# A nanobody against a DUF3455 domain-containing protein

The target, a DUF3455 domain-containing protein: MRQLTIVILGLCASVTLAGHHEAGEGEDHTSAAWQIKAYSTAAPDFIGNFATVIGSDGSVLREGSNGWVCQSANPRPVPETGWGSAHEAMAACHDGEGMKWMMGYMAGKAPVLERDTFMWMLHGDMGEDNTTAGVLNKEDAAPGQWIESGPHLMLMPKDPSSLAKYPTDFTTGAPYVMFANTPYAHLMIPVAGYYKYQPESAPK

The starting nanobody, numbered sequentially: EVQLVESGGGLVQAGGSLRLFCAASGFTLSTYFTAWLRQAPGKRREWVALISPLGLALYADSVKDRFTISRDNAKNTVSLQMNSLKPEDTAIYFCARYRGFTIGLWGQGTQVTVSS

Co-folded model of the target and the binder:
Amino acid sequence: MRQLTIVILGLCASVTLAGHHEAGEGEDHTSAAWQIKAYSTAAPDFIGNFATVIGSDGSVLREGSNGWVCQSANPRPVPETGWGSAHEAMAACHDGEGMKWMMGYMAGKAPVLERDTFMWMLHGDMGEDNTTAGVLNKEDAAPGQWIESGPHLMLMPKDPSSLAKYPTDFTTGAPYVMFANTPYAHLMIPVAGYYKYQPESAPK
Amino acid sequence: EVQLVESGGGLVQAGGSLRLFCAASGFTLSTYFTAWLRQAPGKRREWVALISPLGLALYADSVKDRFTISRDNAKNTVSLQMNSLKPEDTAIYFCARYRGFTIGLWGQGTQVTVSS
């Protein structure tokens, strides 16, 4: 139902703006509506519009039809007021096989996949150490290895060793391996805007 | 008040079975990532099993093929069926609910003792 109403001033207490009073004009980032938009847009519309959306509290906010699942992938504690943006949430969309990778990561267990799988992160992420999973702050990262990414696709391999021949250098613009030589090794595939948050790392 | 309460623990002989239950109150459990963890005497708490909101389950290698995590939406519970029990399975078993990638709610635990 459309909230339309309005409103207003001195005697304008009866004006119902579609919207709200002046106080509270900002969108509630814990709401289902905000989270569905923030997480489902982590993939192209032909995926995200039909995907299941899981809220940061773990609840299913929207049941999809295409087998893809969109959610926050940020390993940090969820703020009480919700994530500040889709980028801060590290919003990601993954398929059913990608759920196995996520659950392995959550449990600290090597993922066990039946096939290669993919994850989309069109809002990027707020930063990781390219060499080591679980590093949450830039100052703790290996020298020169912190990358705050923009839009990308990821390949999560059935066999992490299959990626051993690809480069690990994220400064070339080409696909590269994050977390190389770990069970979480995956191929990062930059797309337009990848260096938005860290332009000094772009190839020049 | 949101709570997780474990039950079904007890003493069992090696090779036997037990079924643990985790009942949720104050929220609907079936839409969350939910885990079982355990802590043996003098050891760190370790992850045992995880179930996704969509029903996908993951197990620690030490319990794979012996334990089964499952959910009963009508009763608002998650259970852990434990078969072929070994003395090294002796521990306090905890139910937990995730919030994002971190556990945000713990049960108080139920003791499982496997005698040799």
């Amino acid at each position: 139902m459309r909230q339309l109403t309005i409103v207003i001033l001195g005697l304008c207490a009866s004006v119902t703006l579609a919207g709200h009073h002046e106080a509270g004009e900002g969108e509630d980032h814990t709401s289902a509506a905000w989270q569905i938009k923030a997480y489902s847009t982590a993939a192209p519309d032909f995926i995200g519009n039909f995907a299941t959306v899981i809220g940061s509290d773990g609840s299913v906010l929207r049941e999809g039809s295409n087998g893809w699942v969109c959610q926050s992938a940020n390993p940090r504690p969820v703020p009480e007021t919700g994530w500040g943006s889709a980028h801060e949430a590290m919003a990601a969309c993954h398929d059913g096989e990608g759920m196995k990778w996520m659950m392995g990561y959550m449990a600290g267990k090597a993922p066990v996949l039946e096939r290669d799988t993919f994850m989309w992160m069109l809002h990027g992420d707020m930063g990781e150490d390219n060499t080591t999973a679980g590093v949450l702050n830039k100052e703790d990262a290996a020298p020169g290895q912190w990358i705050e990414s923009g839009p990308h696709l990821m390949l999560m391999p059935k066999d992490p060793s299959s990626l051993a021949k690809y480069p690990t250098d994220f400064t070339t613009g080409a696909p590269y391996v994050m977390f190389a030589n770990t069970p979480y090794a995956h191929l990062m595939i930059p797309v337009a805007g990848y260096y938005k948050y860290q332009p000094e790392s772009a190839p020049k | 008040e949101v709570q997780l309460v474990e039950s079904g623990g007890g003493l069992v002989q090696a090779g036997g079975s037990l079924r643990l239950f985790c009942a949720a109150s104050g929220f609907t459990l079936s839409t969350y990532f939910t885990a079982w963890l355990r802590q043996a005497p003098g050891k760190r708490r370790e992850w045992v099993a995880l179930i996704s909101p969509l029903g996908l389950a993951l197990y620690a290698d030490s319990v794979k093929d012996r334990f089964t995590i499952s959910r009963d939406n009508a009763k608002n519970t998650v259970s852990l069926q434990m078969n072929s029990l070994k003395p090294e399975d002796t521990a306090i078993y905890f139910c937990a609910r995730y919030r994002g990638f971190t556990i945000g709610l713990w049960g108080q635990g139920t003791q499982v003792t496997v005698s040799s």

All structures here were computed, and every verdict on binding came from a prediction about the interface rather than a measurement.

## CDR2 and its neighbours

The first round changed leucines 54 and 56, both in CDR2, to isoleucine, and the variant finished about level with the start in silico. Ile54 settled against the target's helical Met99, which leucine had only grazed. Ile56 kept target Met99 and Met103 but traded Lys100 for Gly96. Either hydrophobic shape seemed acceptable, and the start remained the current lead.

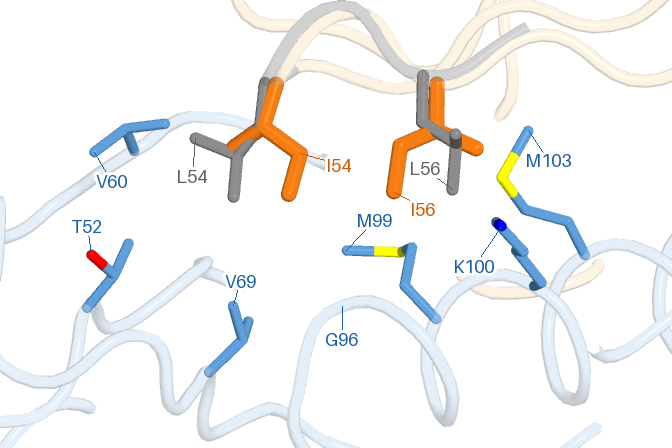
Leucines 54 and 56 to isoleucine near target Met99 and Met103, with old side chains gray, new ones orange and target residues blue. Throughout, dashed lines are the polar contacts of just the one model drawn; the text goes by what most predictions agree on, which may be fewer bonds.

Changing serine 52 to aspartate in CDR2 and arginine 99 to glycine in CDR3 left the design far behind in the prediction, with no reliable pose. Ser52 had rested against target Met99 and Met103, an awkward place for a charge. Arg99 had hydrogen-bonded to the backbone of target Val78 and Pro79, beyond glycine's reach.

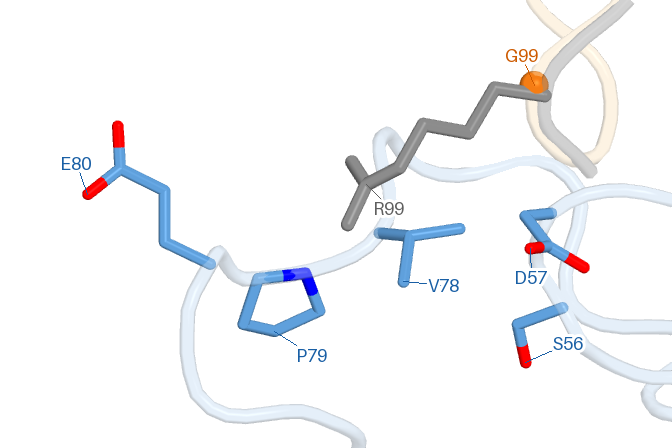
Arginine 99 to glycine, overlaid on the earlier pose near target Val78 and Pro79.

## The hydrophobic centre

Phenylalanine 33 to isoleucine in CDR1, with proline 53 to arginine in CDR2, underperformed badly in silico and could not be placed with confidence. Phe33 had spanned target Ile54, Met99, Met103 and Met106, while Pro53 had leaned on Ile54. A smaller side chain and a long charged one probably fitted this nonpolar patch poorly.

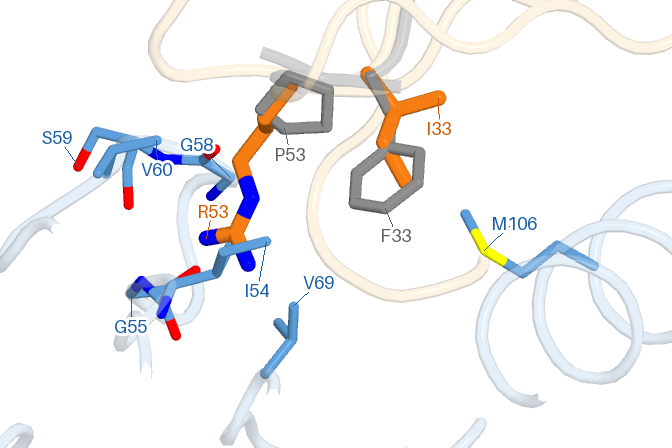
Phenylalanine 33 to isoleucine and proline 53 to arginine, overlaid on the earlier pose near target Ile54 and Met106.

The fourth round, phenylalanine 33 to glutamine and phenylalanine 101 to glycine, came out far behind, its pose uncertain. Phe101, in CDR3, had nestled between the target's Ala73–Pro75 loop and helical Met102, Tyr105 and Met106. Losing both rings presumably removed much of the buried surface.

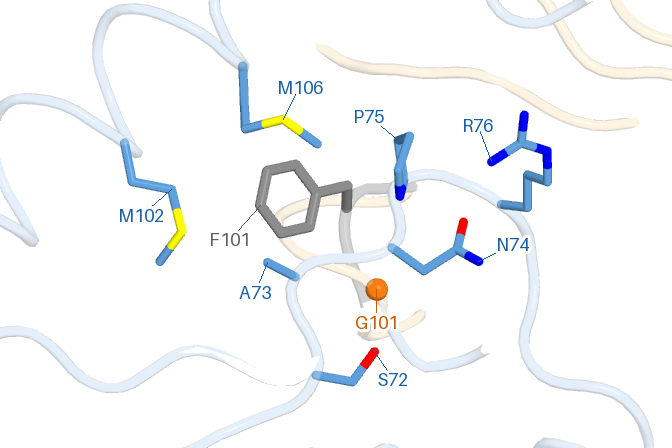
Phenylalanine 101 to glycine near target Pro75, Met102 and Met106.

Leucine 50 to aspartate in CDR2, with phenylalanine 101 to arginine, also underperformed heavily, without a dependable pose. Leu50 had lain against target Met103, so both changes put charges at hydrophobic contacts, where shedding water is costly.

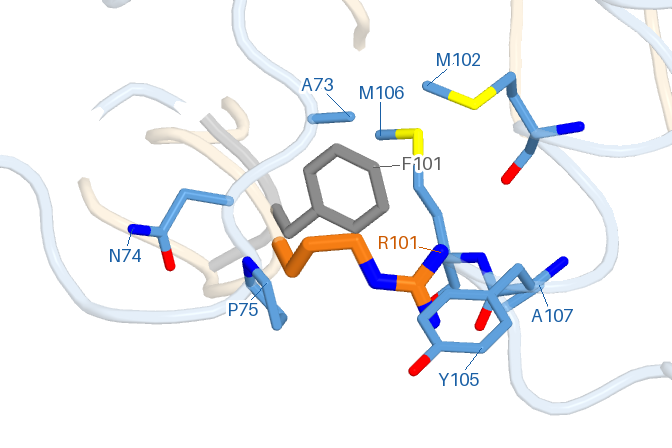
Phenylalanine 101 to arginine, overlaid on the earlier pose near target Met102, Tyr105 and Met106.

## CDR1 and CDR3

Threonine 31 to arginine in CDR1 and glycine 104 to aspartate in CDR3 put the variant far behind in the prediction. Arg31 preserved the backbone hydrogen bond and packing with target Ser59, and position 104 made no lasting contact in either form. Binder Arg99, however, lost its hold on target Val78 and Pro79, suggesting an indirect disturbance of CDR3.

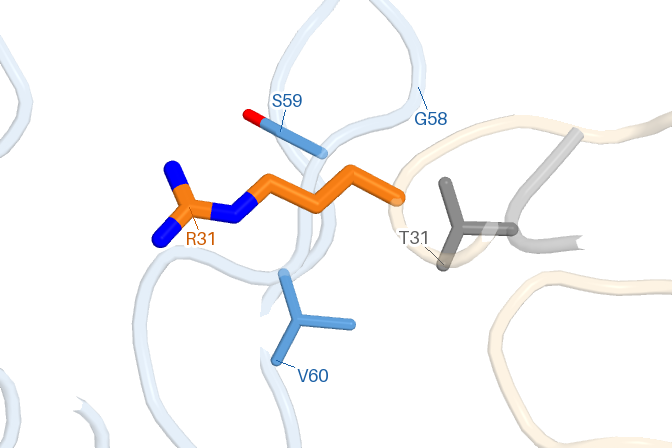
Threonine 31 to arginine beside target Gly58, Ser59 and Val60.

Next came phenylalanine 33 to aspartate and, in CDR2, leucine 58 to arginine. The pair underperformed severely in silico, leaving the pose unresolved. Aspartate likely suited the methionines around Phe33 poorly, while Leu58 had touched target Met103 and Lys109, the latter of which could repel arginine.

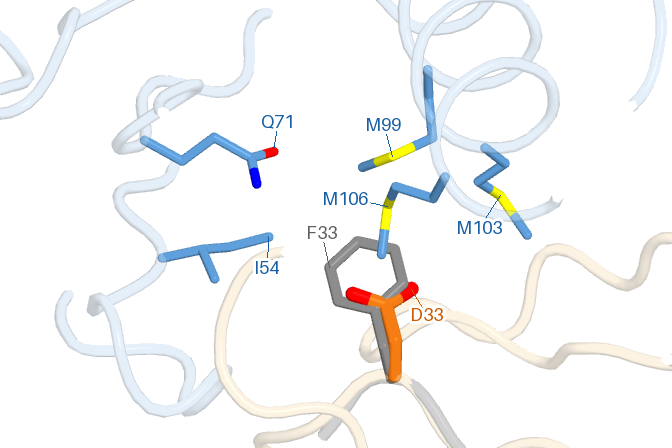
Phenylalanine 33 to aspartate, overlaid on the earlier pose near target Ile54, Met99, Met103 and Met106.

With glycine 100 to threonine and phenylalanine 101 to lysine, CDR3 yielded a design far behind the current lead and no trustworthy pose. Gly100 had shared a backbone hydrogen bond with target Ser56. Threonine may have strained that geometry, while lysine brought charge to a largely nonpolar pocket.

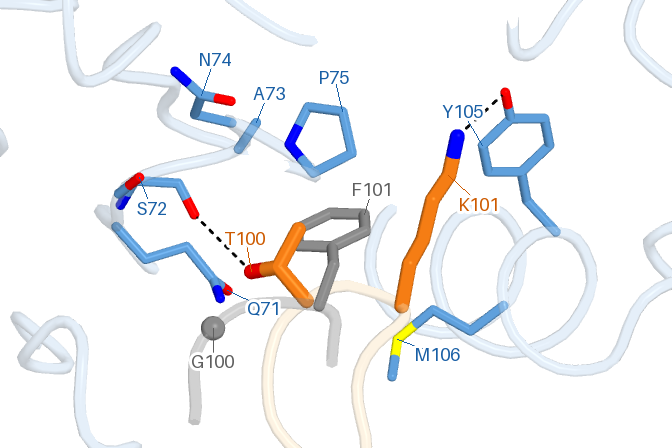
Glycine 100 to threonine and phenylalanine 101 to lysine near target Pro75, Tyr105 and Met106.

## The edges of the contact

Threonine 31 to aspartate, paired with leucine 58 to alanine, came out behind in the prediction. Asp31 lost the backbone bond to target Ser59 and only brushed that loop. Ala58 scarcely reached target Met103 and no longer met Lys109, so thinner contact at both sites plausibly explained the decline.

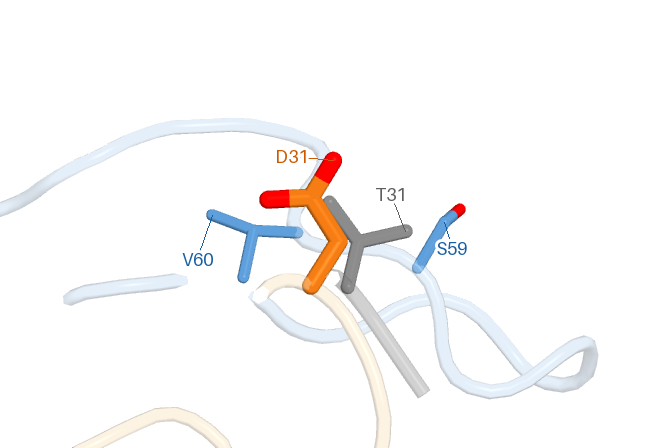
Threonine 31 to aspartate beside target Ser59 and Val60.

Tyrosine 32 to phenylalanine in CDR1 and tyrosine 98 to tryptophan in CDR3 together underperformed in silico. Without the hydroxyl, position 32 kept target Asp57 but lost Gly58 and Ser59, hinting that this loop preferred a polar partner. Trp98 met target Met106 just as tyrosine had.

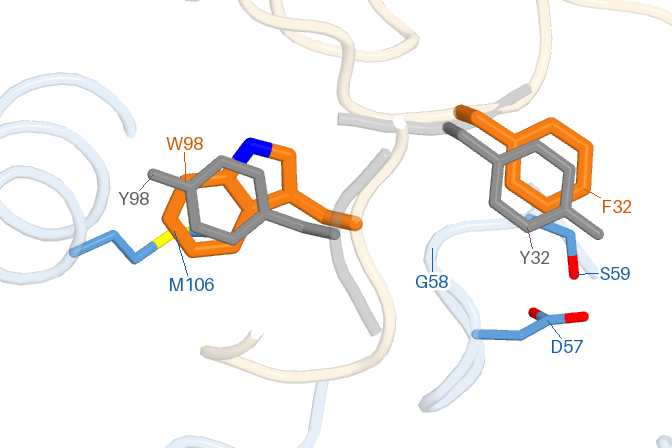
Tyrosine 32 to phenylalanine and tyrosine 98 to tryptophan near target Asp57, Gly58, Ser59 and Met106.

## The pocket and the helix

The eleventh round combined threonine 31 to valine with phenylalanine 101 to arginine and fell far behind, with no convincing pose. Valine could in principle still form a backbone bond to target Ser59, making the charge in the pocket the likelier problem, though neither change was tested alone.

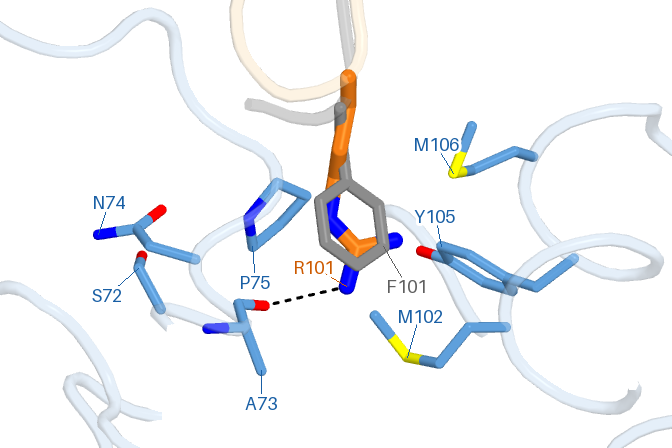
Phenylalanine 101 to arginine near target Pro75, Met102, Tyr105 and Met106.

Arginine 99 to lysine, with phenylalanine 101 to tyrosine, underperformed the current lead. Tyr101 retained all of the ring's partners, but Lys99 made no stable contact. Positive charge alone apparently could not replace arginine's longer, forked hydrogen-bonding group at target Val78 and Pro79.

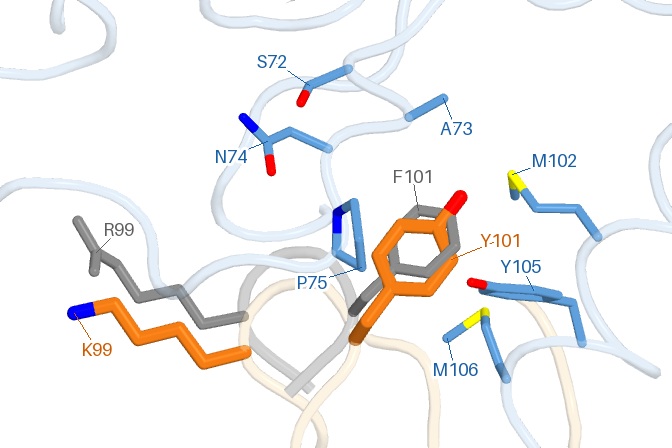
Arginine 99 to lysine and phenylalanine 101 to tyrosine, shown with target Pro75, Tyr105 and Met106.

Leucine 56 to tyrosine and tyrosine 98 to lysine came out far behind in the prediction, and no pose was credible. A bulky ring may have crowded target Met99, Lys100 and Met103, while lysine replaced the aromatic cover on target Met106.

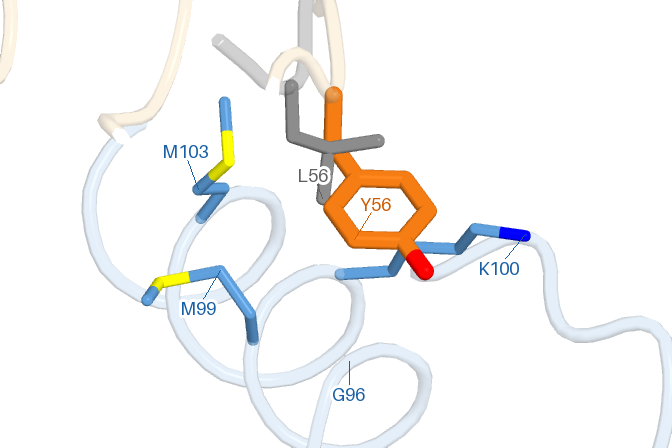
Leucine 56 to tyrosine near target Met99, Lys100 and Met103.

Phenylalanine 33 to leucine, with phenylalanine 101 to serine, underperformed by a wide margin and gave no secure pose. Leucine kept hydrophobic character against the target's methionines, but serine was probably too small and polar to fill the pocket.

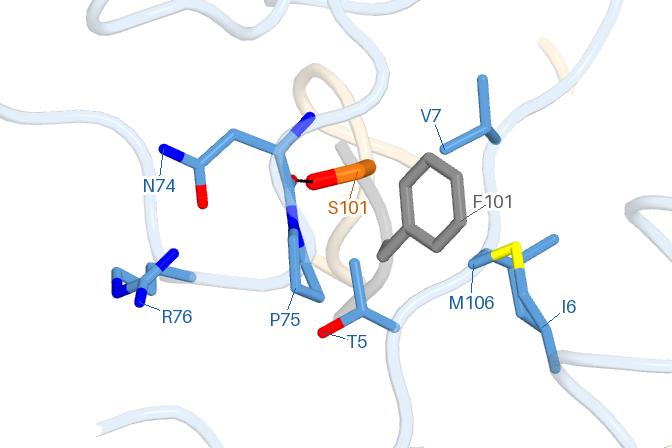
Phenylalanine 101 to serine, shown with target Asn74, Pro75 and Met106.

Leucine 56 to glutamate and phenylalanine 101 to methionine outperformed the start in silico, and this variant became the current lead. Met101 touched the same target residues as the ring had, suggesting that a flexible hydrophobic chain could fill the pocket. Glu56 kept target Met99 and Met103 but left Lys100 and formed no salt bridge. The contacts did not reveal which change helped.

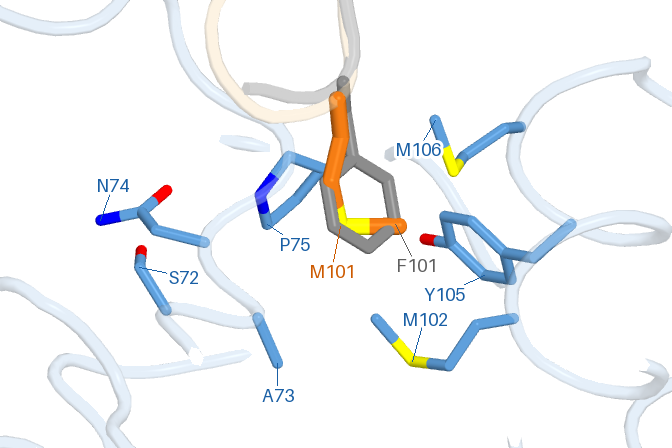
Phenylalanine 101 to methionine among target Ala73, Asn74, Pro75, Met102, Tyr105 and Met106.

## The target's loops and Met106

On that background, tyrosine 98 to tryptophan and arginine 99 to tyrosine came out far behind, with the pose in doubt. Trp98 had previously been compatible with contact to target Met106, so suspicion fell mainly on losing arginine's bonds to target Val78 and Pro79.

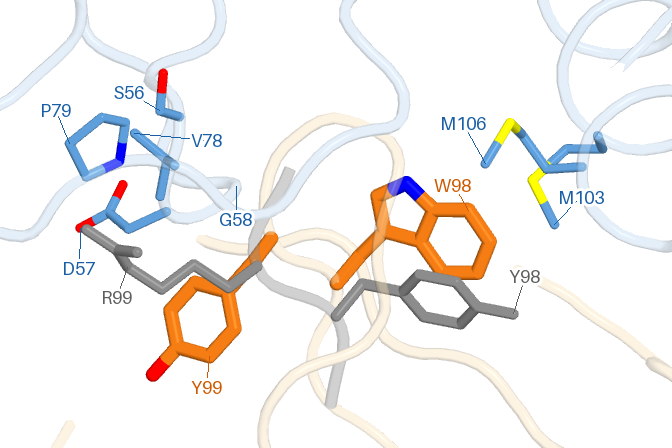
Tyrosine 98 to tryptophan and arginine 99 to tyrosine near target Val78, Pro79 and Met106.

Threonine 31 to leucine, with tyrosine 98 to histidine, underperformed sharply in silico. Leu31 restored the backbone bond to target Ser59, absent in the current lead, and His98 still met target Met106. Elsewhere, binder Phe33 replaced Pro53 against target Ile54, and binder Leu58 regained target Lys109. These contacts did not explain the drop.

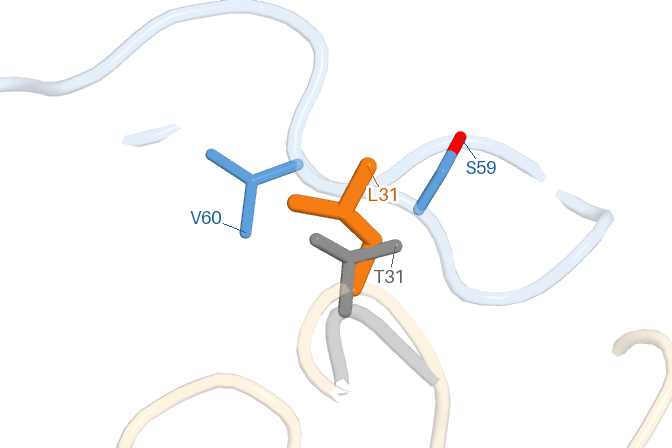
Threonine 31 to leucine beside target Ser59 and Val60.

Tyrosine 32 to arginine and, in CDR2, alanine 57 to threonine came out ahead in the prediction, and both were kept. Tyr32 had hydrogen-bonded to target Asp57. Arg32 formed a salt bridge with it, bonded to its backbone and extended the packing to Ser59. Thr57, like alanine, only skimmed target Met103, so charge pairing was the likelier, though unisolated, cause.

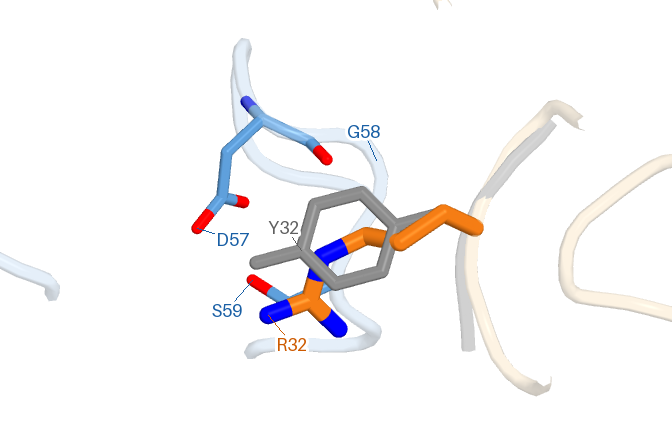
Tyrosine 32 to arginine beside target Asp57, Gly58 and Ser59.

## What the target asked of a binder

The best design carried Arg32, Glu56, Thr57 and Met101. It far outperformed the start in silico, with a confidently predicted interface.

Its sequence: EVQLVESGGGLVQAGGSLRLFCAASGFTLSTRFTAWLRQAPGKRREWVALISPLGETLYADSVKDRFTISRDNAKNTVSLQMNSLKPEDTAIYFCARYRGMTIGLWGQGTQVTVSS

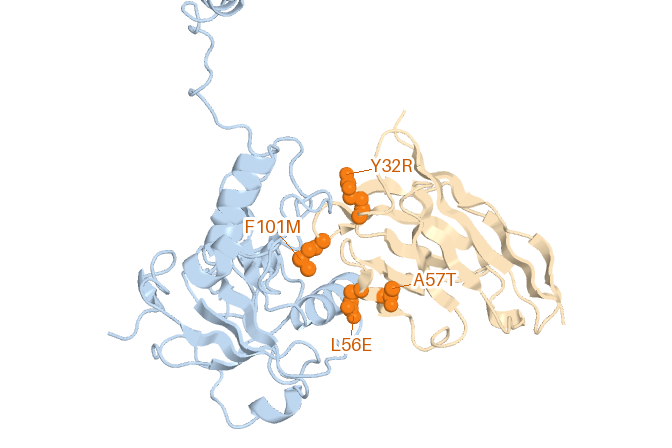
The final complex, with the target pale blue, the binder pale orange and the changed side chains as orange spheres.

The predictions favored hydrophobic cover for the target's methionine-rich helix, supplied by binder Phe33, Leu50, Leu58 and Tyr98, with a small Ser52. Binder position 101 suited a sizeable nonpolar side chain, methionine or phenylalanine, between that helix and the Ala73–Pro75 loop. Position 56 accepted leucine, isoleucine or glutamate.

Around this centre, they favored polar anchors: binder Arg32 at target Asp57, Arg99 at the backbone of target Val78 and Pro79, and Gly100 at target Ser56. The binder's framework added Trp47 at target Ala107 and a salt bridge from Asp61 to target Lys109.

Designs fared poorly with charges in the hydrophobic centre, a tiny residue at binder position 101, or any tested replacement of binder Thr31, Phe33, Tyr98 or Arg99. Because the changes came in pairs, each of these cautions remained an inference.